Target, ribonuclease H from unclassified Klosneuvirinae: MNTLNDLNDNILGDNTKFDHLESDNESESETQNTIKTILEPKLKVNEVTVFTDGSCMRQKDNKGKEFLSCGYGIYYPNKELPNVSRPLKNDPPTNNRAELQAIYVTIIQVKKKYDFNKLIIYSDSKYCIQALTEYVKVWRVNGWKTSKKQPVENQDIIKPLDNMITKLKDKVIFVHVRAHTKKQDAISLNNEMADKLAKWGADRSIPYYVQ

Starting minibinder: SEEELEAVVQAEKAAYMAKHSVLNAQKDVIKKLPKKEQKAARKAKRKALKKMRKEANKKQEEIEEKLEEVRAAQ

Computed backbone of the complex, before any changes:
């Protein structure tokens, strides 16, 4: 089974305002939407800066049962796109998946609206940055297996991300930022905004109970 | 309004947590059943939890889409 196609379908659904490609949309309507997307010119921009964050909080209900609340945030300090605050799908949720989802949605949104020269993605996730810039080079040639010959975790998200980043060549740049600093500089404040958006998204999530 | 939709989300979260608590309490009742009935009861509980989770995911997606529509209209 081709997991890349399945993941792309699921993730694209998260990115669009038409929430489910309405079943009352006929074949003609879907063709018209595709033509509209192709014929609408993308806006040109030299550089887009974005801050992404995932949040996965361990909480207890009023009976003491532990659950996870997970979401992701995307902050555009220069307002090229609306900010994003969304719950993470309960499938099952992890912080690494929330971080990856934020990056995936960012690339989809910016690519859809803009013809750009650089997309600079700030993330506090060393895991995401290493996976997407270093480890994919090995995984592509070894069939997406770990050193212990187990399937790479999160490859359902990482594979379509790697494909998009590869097609964008050197346009996507990751910058690591430290999480949860008390500094008042612009980078730290922008990262704090992404963190708040992720936590607001997590607050709207369906609790994932840990057994 | 955005505030109304966010209040609906929190109410659905609370309803989900209440339903989960009721289903989770069934484990104590199941332990008191004859052993030959416990396997079927545990399977039924797992199926009910899975169904409840799927319905909640669908509601969450619908509400989040409405939130996006409200935010885009502003």
């Amino acid at each position: 089974m081709n997991t890349l196609n399945d993941l792309n379908d699921n993730i694209l659904g998260d990115n669009t305002k038409f929430d489910h490609l309405e079943s009352d949309n006929e074949s003609e309507s879907e063709t018209q939407n595709t033509i509209k997307t192709i014929l609408e010119p993308k806006l040109k921009v030299n550089e887009v800066t974005v801050f992404t964050d995932g949040s996965c909080m361990r909480q207890k209900d009023n009976k003491g049962k532990e659950f996870l609340s997970c979401g992701y945030g995307i902050y555009y300090p220069n307002k090229e796109l609306p900010n994003v605050s969304r719950p993470l799908k309960n499938d099952p949720p992890t912080n690494n998946r929330a971080e990856l989802q934020a990056i995936y949605v960012t690339i989809i949104q910016v690519k859809k609206k803009y013809d750009f020269n650089k997309l600079i993605i700030y993330s506090d996730s060393k895991y995401c940055i290493q996976a997407l810039t270093e480890y994919v080079k090995v995984w592509r040639v070894n069939g997406w297996k770990t050193s212990k010959k187990q399937p790479v975790e999160n490859q359902d998200i990482i594979k379509p991300l790697d494909n998009m980043i590869t097609k964008l060549k050197d346009k996507v740049i990751f910058v690591h930022v430290r999480a949860h600093t008390k500094k008042q500089d612009a980078i730290s404040l922008n990262n704090e905004m992404a963190d708040k958006l992720a936590k607001w998204g997590a607050d709207r999530s369906i609790p994932y109970y840990v057994q | 309004s955005e505030e109304e939709l966010e209040a609906v989300v929190q109410a659905e979260k609370a309803a989900y947590m209440a339903k989960h608590s009721v289903l989770n309490a069934q484990k104590d009742v199941i332990k008191k059943l004859p052993k030959k009935e416990q396997k079927a009861a545990r399977k039924a509980k797992r199926k009910a939890l899975k169904k409840m989770r799927k319905e909640a995911n669908k509601k969450q997606e619908e509400i989040e889409e409405k939130l996006e529509e409200v935010r885009a209209a502003q």

Nothing here is measured in a lab: every structure and outcome is a computational prediction.

## Round 1

In p.His20Leu+p.Gln60Asp, the binder gives up His20, which rests against target Tyr209, and Gln60, which touches target Pro87 and Ile206. Predicted affinity decreases sharply, so the starting design remains the parent. No reliable binding mode emerges, and either substitution could be responsible.

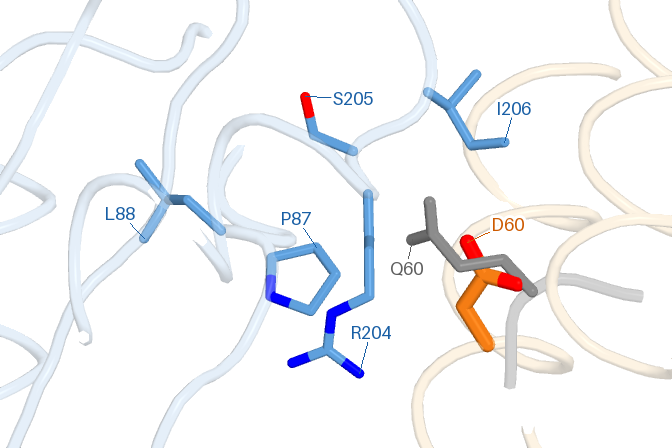
Binder p.Gln60Asp, old side chain gray and new orange, with target Pro87, Arg204 and Ile206 in blue. These views use one predicted model apiece and draw its polar contacts as dashes; the discussion ignores those that don't recur across predictions.

## Round 2

Next is p.Tyr16Phe+p.Glu65His. Binder Tyr16 lies against target Ile206, Pro207 and Tyr209, while Glu65 has no stable partner. The pair is predicted to be strongly deleterious. The placement becomes uncertain; the missing hydroxyl is a possible cause, but His65 could matter too.

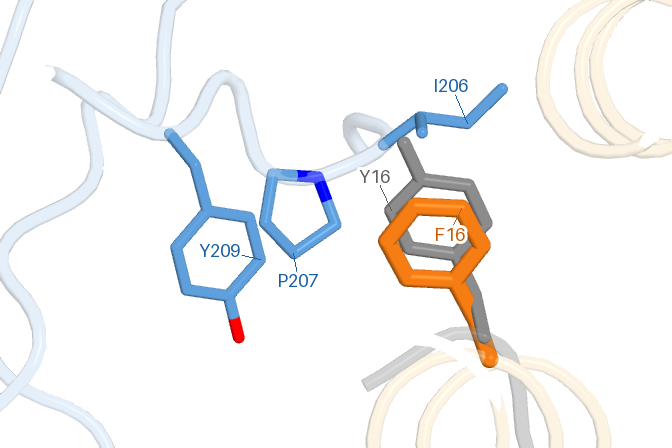
Binder p.Tyr16Phe overlaid on the parent's pose, with target Ile206, Pro207 and Tyr209.

## Round 3

With p.Lys27Asn+p.Lys47Glu, two binder lysines go: Lys27 sits near target Lys65, and Lys47 makes no lasting contact. Predicted affinity increases, and this becomes the parent.

Neither new residue holds the target, but the binder shifts. Its Asn57 hydrogen bonds to the target's Asn90 backbone and its Glu61 leans on Lys89, while its Glu64 loses packing against Arg204. Relief of lysine-lysine repulsion is a plausible reason, though the more negative overall charge may also contribute.

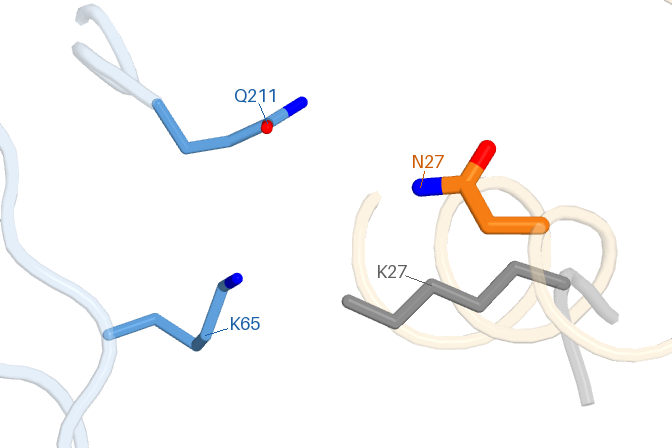
Binder p.Lys27Asn with target Lys65 and Gln211.

## Round 4

Before p.Ser21Gln+p.Glu61Asp, binder Ser21 hydrogen bonds to target Lys63, and binder Glu61 forms a salt bridge with target Lys89. The combination is computed to be favorable and is carried forward as the parent.

Gln21 hydrogen bonds to target Asp61 and Asn62 and rests on Lys63, while the binder's Asp61 keeps the bridge. As the pose adjusts, binder Gln10 bonds to target Asp203 and binder Arg53 to the Lys89 and Asn90 backbone, although binder Asn57 releases Asn90. Glutamine's reach and the shorter acid may together allow a better polar fit.

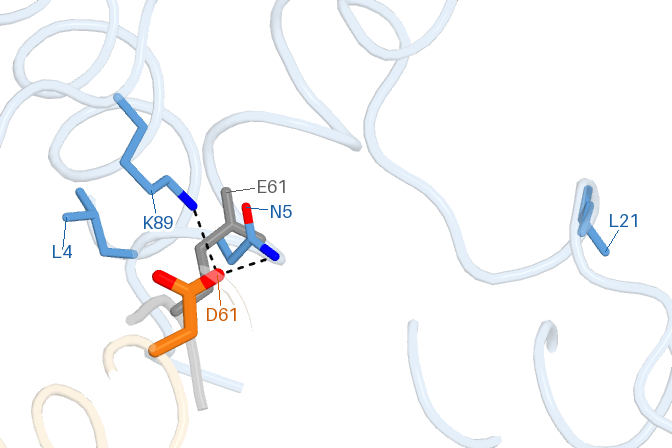
Binder p.Glu61Asp with target Leu4, Asn5, Leu21 and Lys89.

## Round 5

Here p.His20Leu+p.Asp61Glu alters the binder's contact with target Tyr209 and its salt bridge to Lys89. This is expected to hurt badly. The binder finds no dependable placement. Since earlier parents accommodate Glu61, Leu20 is the likelier culprit.

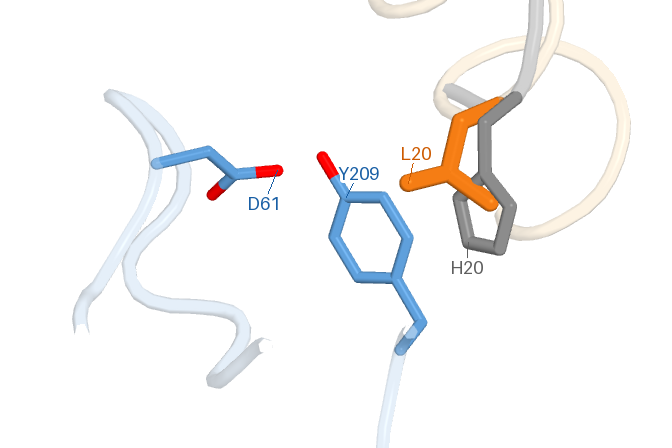
Binder p.His20Leu overlaid on the parent's pose, with target Asp61 and Tyr209.

## Round 6

The pair p.His20Leu+p.Glu68Asp changes binder His20, beside target Tyr209, and Glu68, which lies along target Arg86 in a salt bridge. The result is computed to be highly unfavorable.

Leu20 still touches Tyr209 and Asp68 keeps the bridge, without the packing. However, the binder shifts: its Tyr16 leaves Tyr209, and its Gln21 leaves Asn62 and Lys63. Leucine may be a poor stand-in for a flat, polar ring.

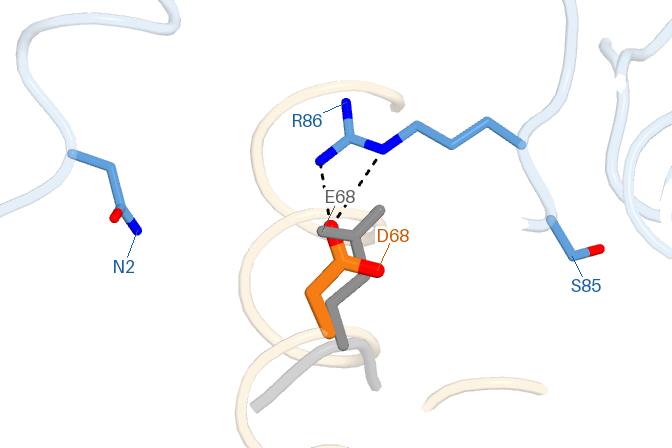
Binder p.Glu68Asp with target Ser85 and Arg86.

## Round 7

Two binder glutamines change in p.Gln21Arg+p.Gln60Phe. Gln21 bonds to target Asp61 and Asn62, and Gln60 now bonds to the Arg204 backbone while touching Ile206. Predicted affinity decreases.

Arg21 only rests on target Lys63, and Phe60 keeps just Ile206. Binder Tyr16 loses Tyr209, and binder Arg53 trades its Lys89 and Asn90 backbone bonds for a salt bridge with Asp91. The lost hydrogen bonds probably outweigh the gains.

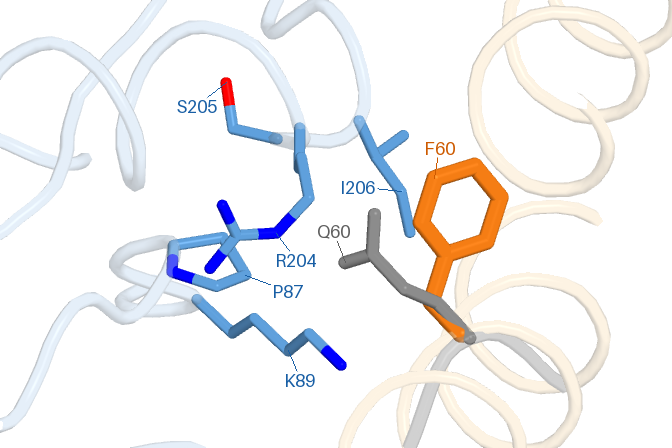
Binder p.Gln60Phe with target Pro87, Arg204 and Ile206.

## Round 8

In p.Gln10Lys+p.Glu64Asp, the outgoing binder residues are Gln10, bonded to target Asp203, and Glu64, which touches Pro87 and Arg204 and forms a salt bridge with the latter. The pair is predicted to be deleterious.

Lys10 finds no stable partner despite the nearby acid. Asp64 bridges both Lys89 and Arg204 but no longer lies against Arg204, and binder Arg53 loses its Lys89 backbone bond. An extra charge pair apparently cannot repay those losses.

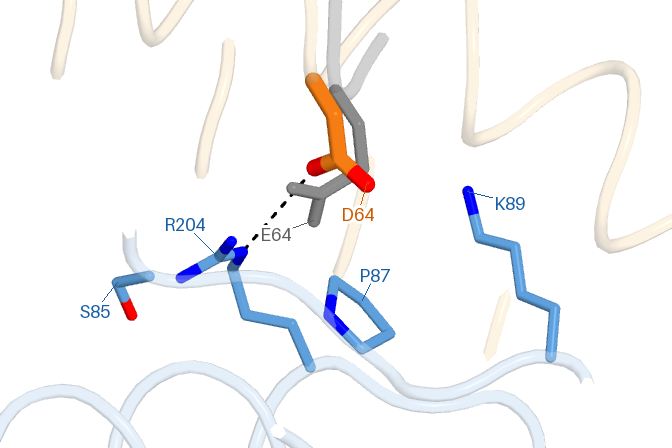
Binder p.Glu64Asp with target Pro87, Lys89 and Arg204.

## Round 9

With p.Gln10Phe+p.Glu68Val, hydrophobic residues replace the binder's partners for target Asp203 and Arg86. Predicted affinity decreases steeply.

In a shifted pose, Phe10 holds nothing steadily and Val68 meets target Pro82 instead. Binder Tyr16 loses Tyr209, and binder Arg53 its Lys89 and Asn90 bonds. Removing two polar anchors likely lets the binder slide.

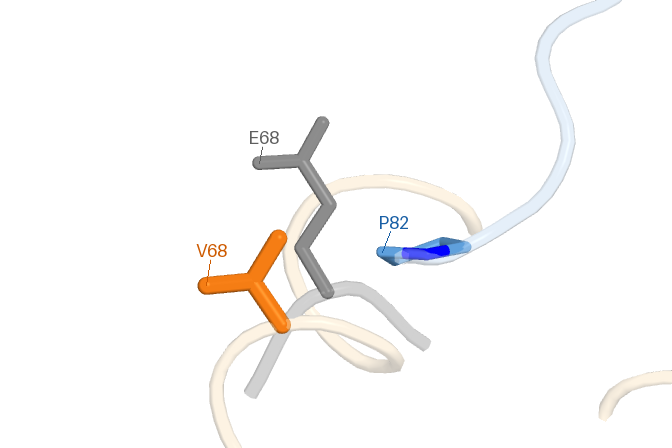
Binder p.Glu68Val with target Pro82, the old binder overlaid on the new pose.

## Round 10

The substitutions p.His20Leu+p.Gln60Ser affect the binder's contact with target Tyr209 and its hold on Ile206 and the Arg204 backbone. They are expected to hurt considerably.

Ser60 only grazes Arg204, probably being too short to bond there. Leu20 keeps Tyr209, but binder Tyr16 loses it, as in round 6, and binder Met17 separates from target Asp61.

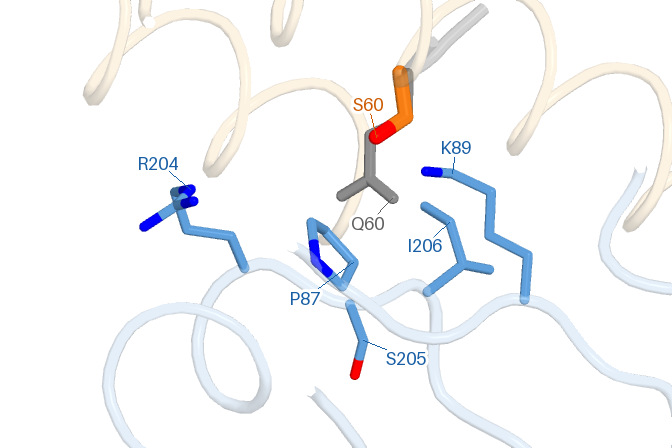
Binder p.Gln60Ser with target Pro87, Arg204 and Ile206.

## Round 11

Two phenylalanines enter with p.His20Phe+p.Asn24Phe, where binder His20 meets target Tyr209 and Asn24 just brushes target Lys65. This is computed to be very unfavorable. No trustworthy complex results. An aromatic ring alone may not replace histidine, or Phe24 may crowd the target's loop.

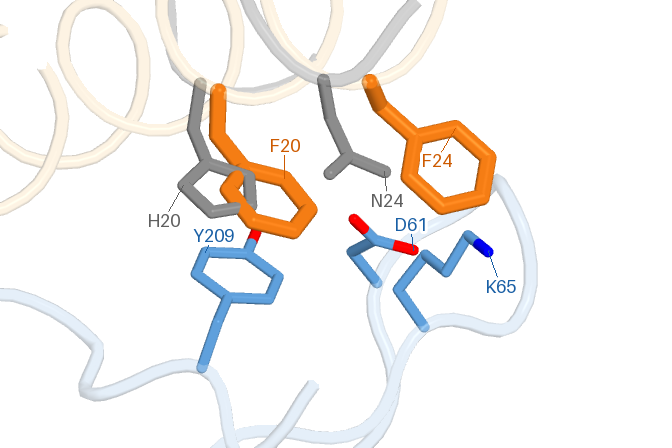
Binder p.His20Phe+p.Asn24Phe overlaid on the parent's pose, with target Asp61, Lys65 and Tyr209.

## Round 12

Before p.Lys13Tyr+p.Ala72Tyr, binder Lys13 bonds to the target's Asp203 backbone and touches Pro207, while Ala72 touches Pro82. The pair is predicted to be severely deleterious.

Tyr13 keeps Pro207 without the hydrogen bond, and Tyr72 meets target Asn10. The binder moves, parting its Val9 from Arg204, its Gln10 from Asp203 and its Met17 from Phe67. The rings may be too bulky for the original fit.

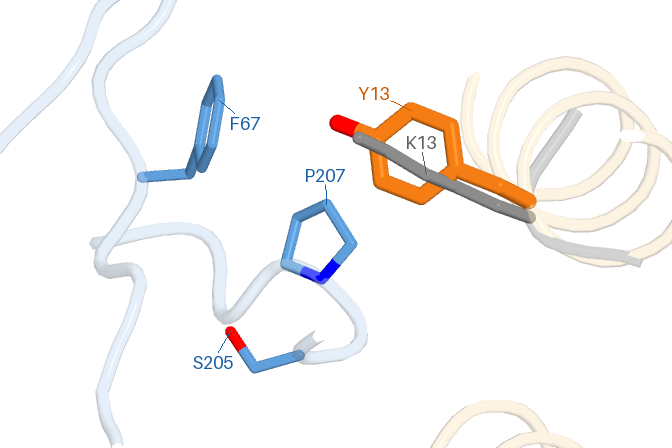
Binder p.Lys13Tyr with target Phe67 and Pro207, the old binder overlaid on the new pose.

## Round 13

In p.Glu64Ile+p.Glu65Leu, binder Glu64 is the salt-bridge partner of target Arg204, whereas Glu65 has no regular contact. Predicted affinity decreases greatly.

The binder docks differently, with Ile64 against target Met193 and Trp200 and Leu65 skimming Lys79. Trading acids for a greasy patch probably removes charge pairing that orients the helix.

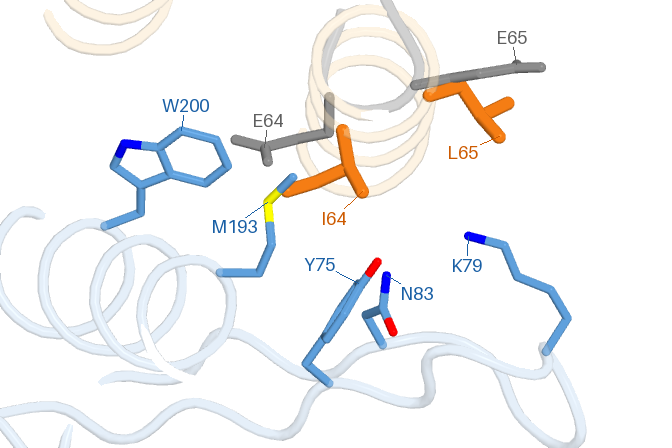
Binder p.Glu64Ile+p.Glu65Leu with target Lys79, Met193 and Trp200, the old binder overlaid on the new pose.

## Round 14

Next, p.Lys13Glu+p.Asp61Asn reverses the binder charge by the target's Asp203 backbone and neutralizes the one paired with Lys89. This is expected to hurt a great deal. The complex cannot be placed reliably. Glutamate cannot donate lysine's hydrogen bond and asparagine cannot form a salt bridge, so both may contribute.

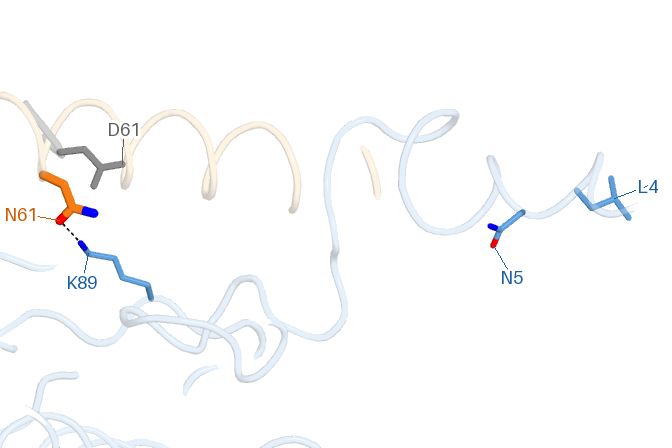
Binder p.Asp61Asn with target Leu4, Asn5 and Lys89.

## Round 15

With p.Asp61Met+p.Glu64Asp, the binder acids paired with target Lys89 and Arg204 both change. The variant is computed to be unfavorable.

Met61 has no stable contact, while Asp64 again bridges Lys89 and Arg204 and loses packing against the latter. One short acid seems not to replace two well-placed ones.

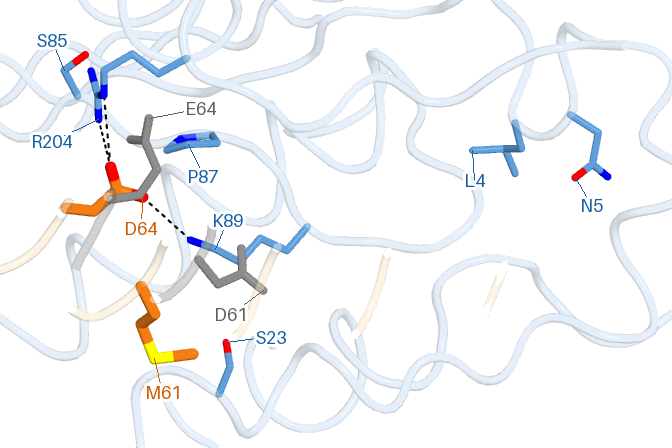
Binder p.Asp61Met+p.Glu64Asp with target Pro87, Lys89 and Arg204.

## Round 16

In p.Met17Phe+p.Glu64Gln, binder Met17 starts against target Asp61, Phe67 and Pro207, and Glu64 against Pro87 and Arg204. Predicted affinity decreases markedly.

Phe17 keeps those neighbors and adds Tyr209. Gln64 hydrogen bonds to Arg204 and the Ser85 backbone, but the salt bridge is gone, and binder Arg53 loses Lys89, Asn90 and Ile206. The missing charge or the larger ring may unsettle the fit despite the added contacts.

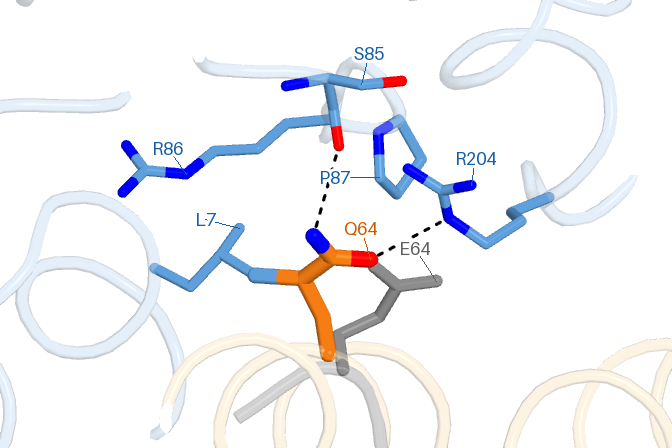
Binder p.Glu64Gln with target Ser85, Arg86, Pro87 and Arg204.

## What this target wants

The best design is the round 4 parent, carrying p.Ser21Gln+p.Lys27Asn+p.Lys47Glu+p.Glu61Asp. Its interface is confidently modelled, and its predicted affinity is far above the start's.

Final sequence: SEEELEAVVQAEKAAYMAKHQVLNAQNDVIKKLPKKEQKAARKAKREALKKMRKEANKKQDEIEEKLEEVRAAQ

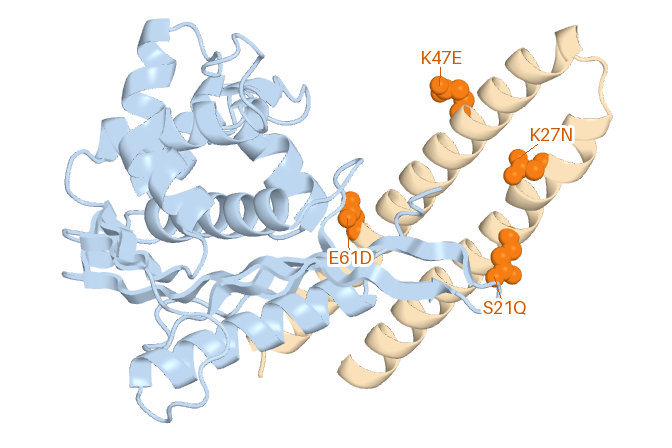
The final complex, target pale blue and binder pale orange, with side chains that differ from the start as orange spheres.

Because substitutions come in pairs, individual preferences are inferences. On the binder's first helix, the predictions favor Tyr16, Met17 and His20 against the target stretch from Ile206 to Tyr209. They also favor hydrogen-bonding side chains with enough reach: Gln10 and Lys13 at target Asp203, and Gln21 at target Asp61 and Asn62. A neutral residue at binder position 27 avoids repelling target Lys65.

On the second helix, the predictions favor acids facing the target's basic residues: Asp61 for Lys89, Glu64 for Arg204 and Glu68 for Arg86. Binder Arg53 and Gln60 supply hydrogen bonds to the target backbone and flank Ile206.

The changes to avoid, on these predictions, are replacing His20 with leucine or phenylalanine, neutralizing those acids, shortening Glu64 or Glu68, and putting hydrophobic or bulky side chains in place of the polar anchors.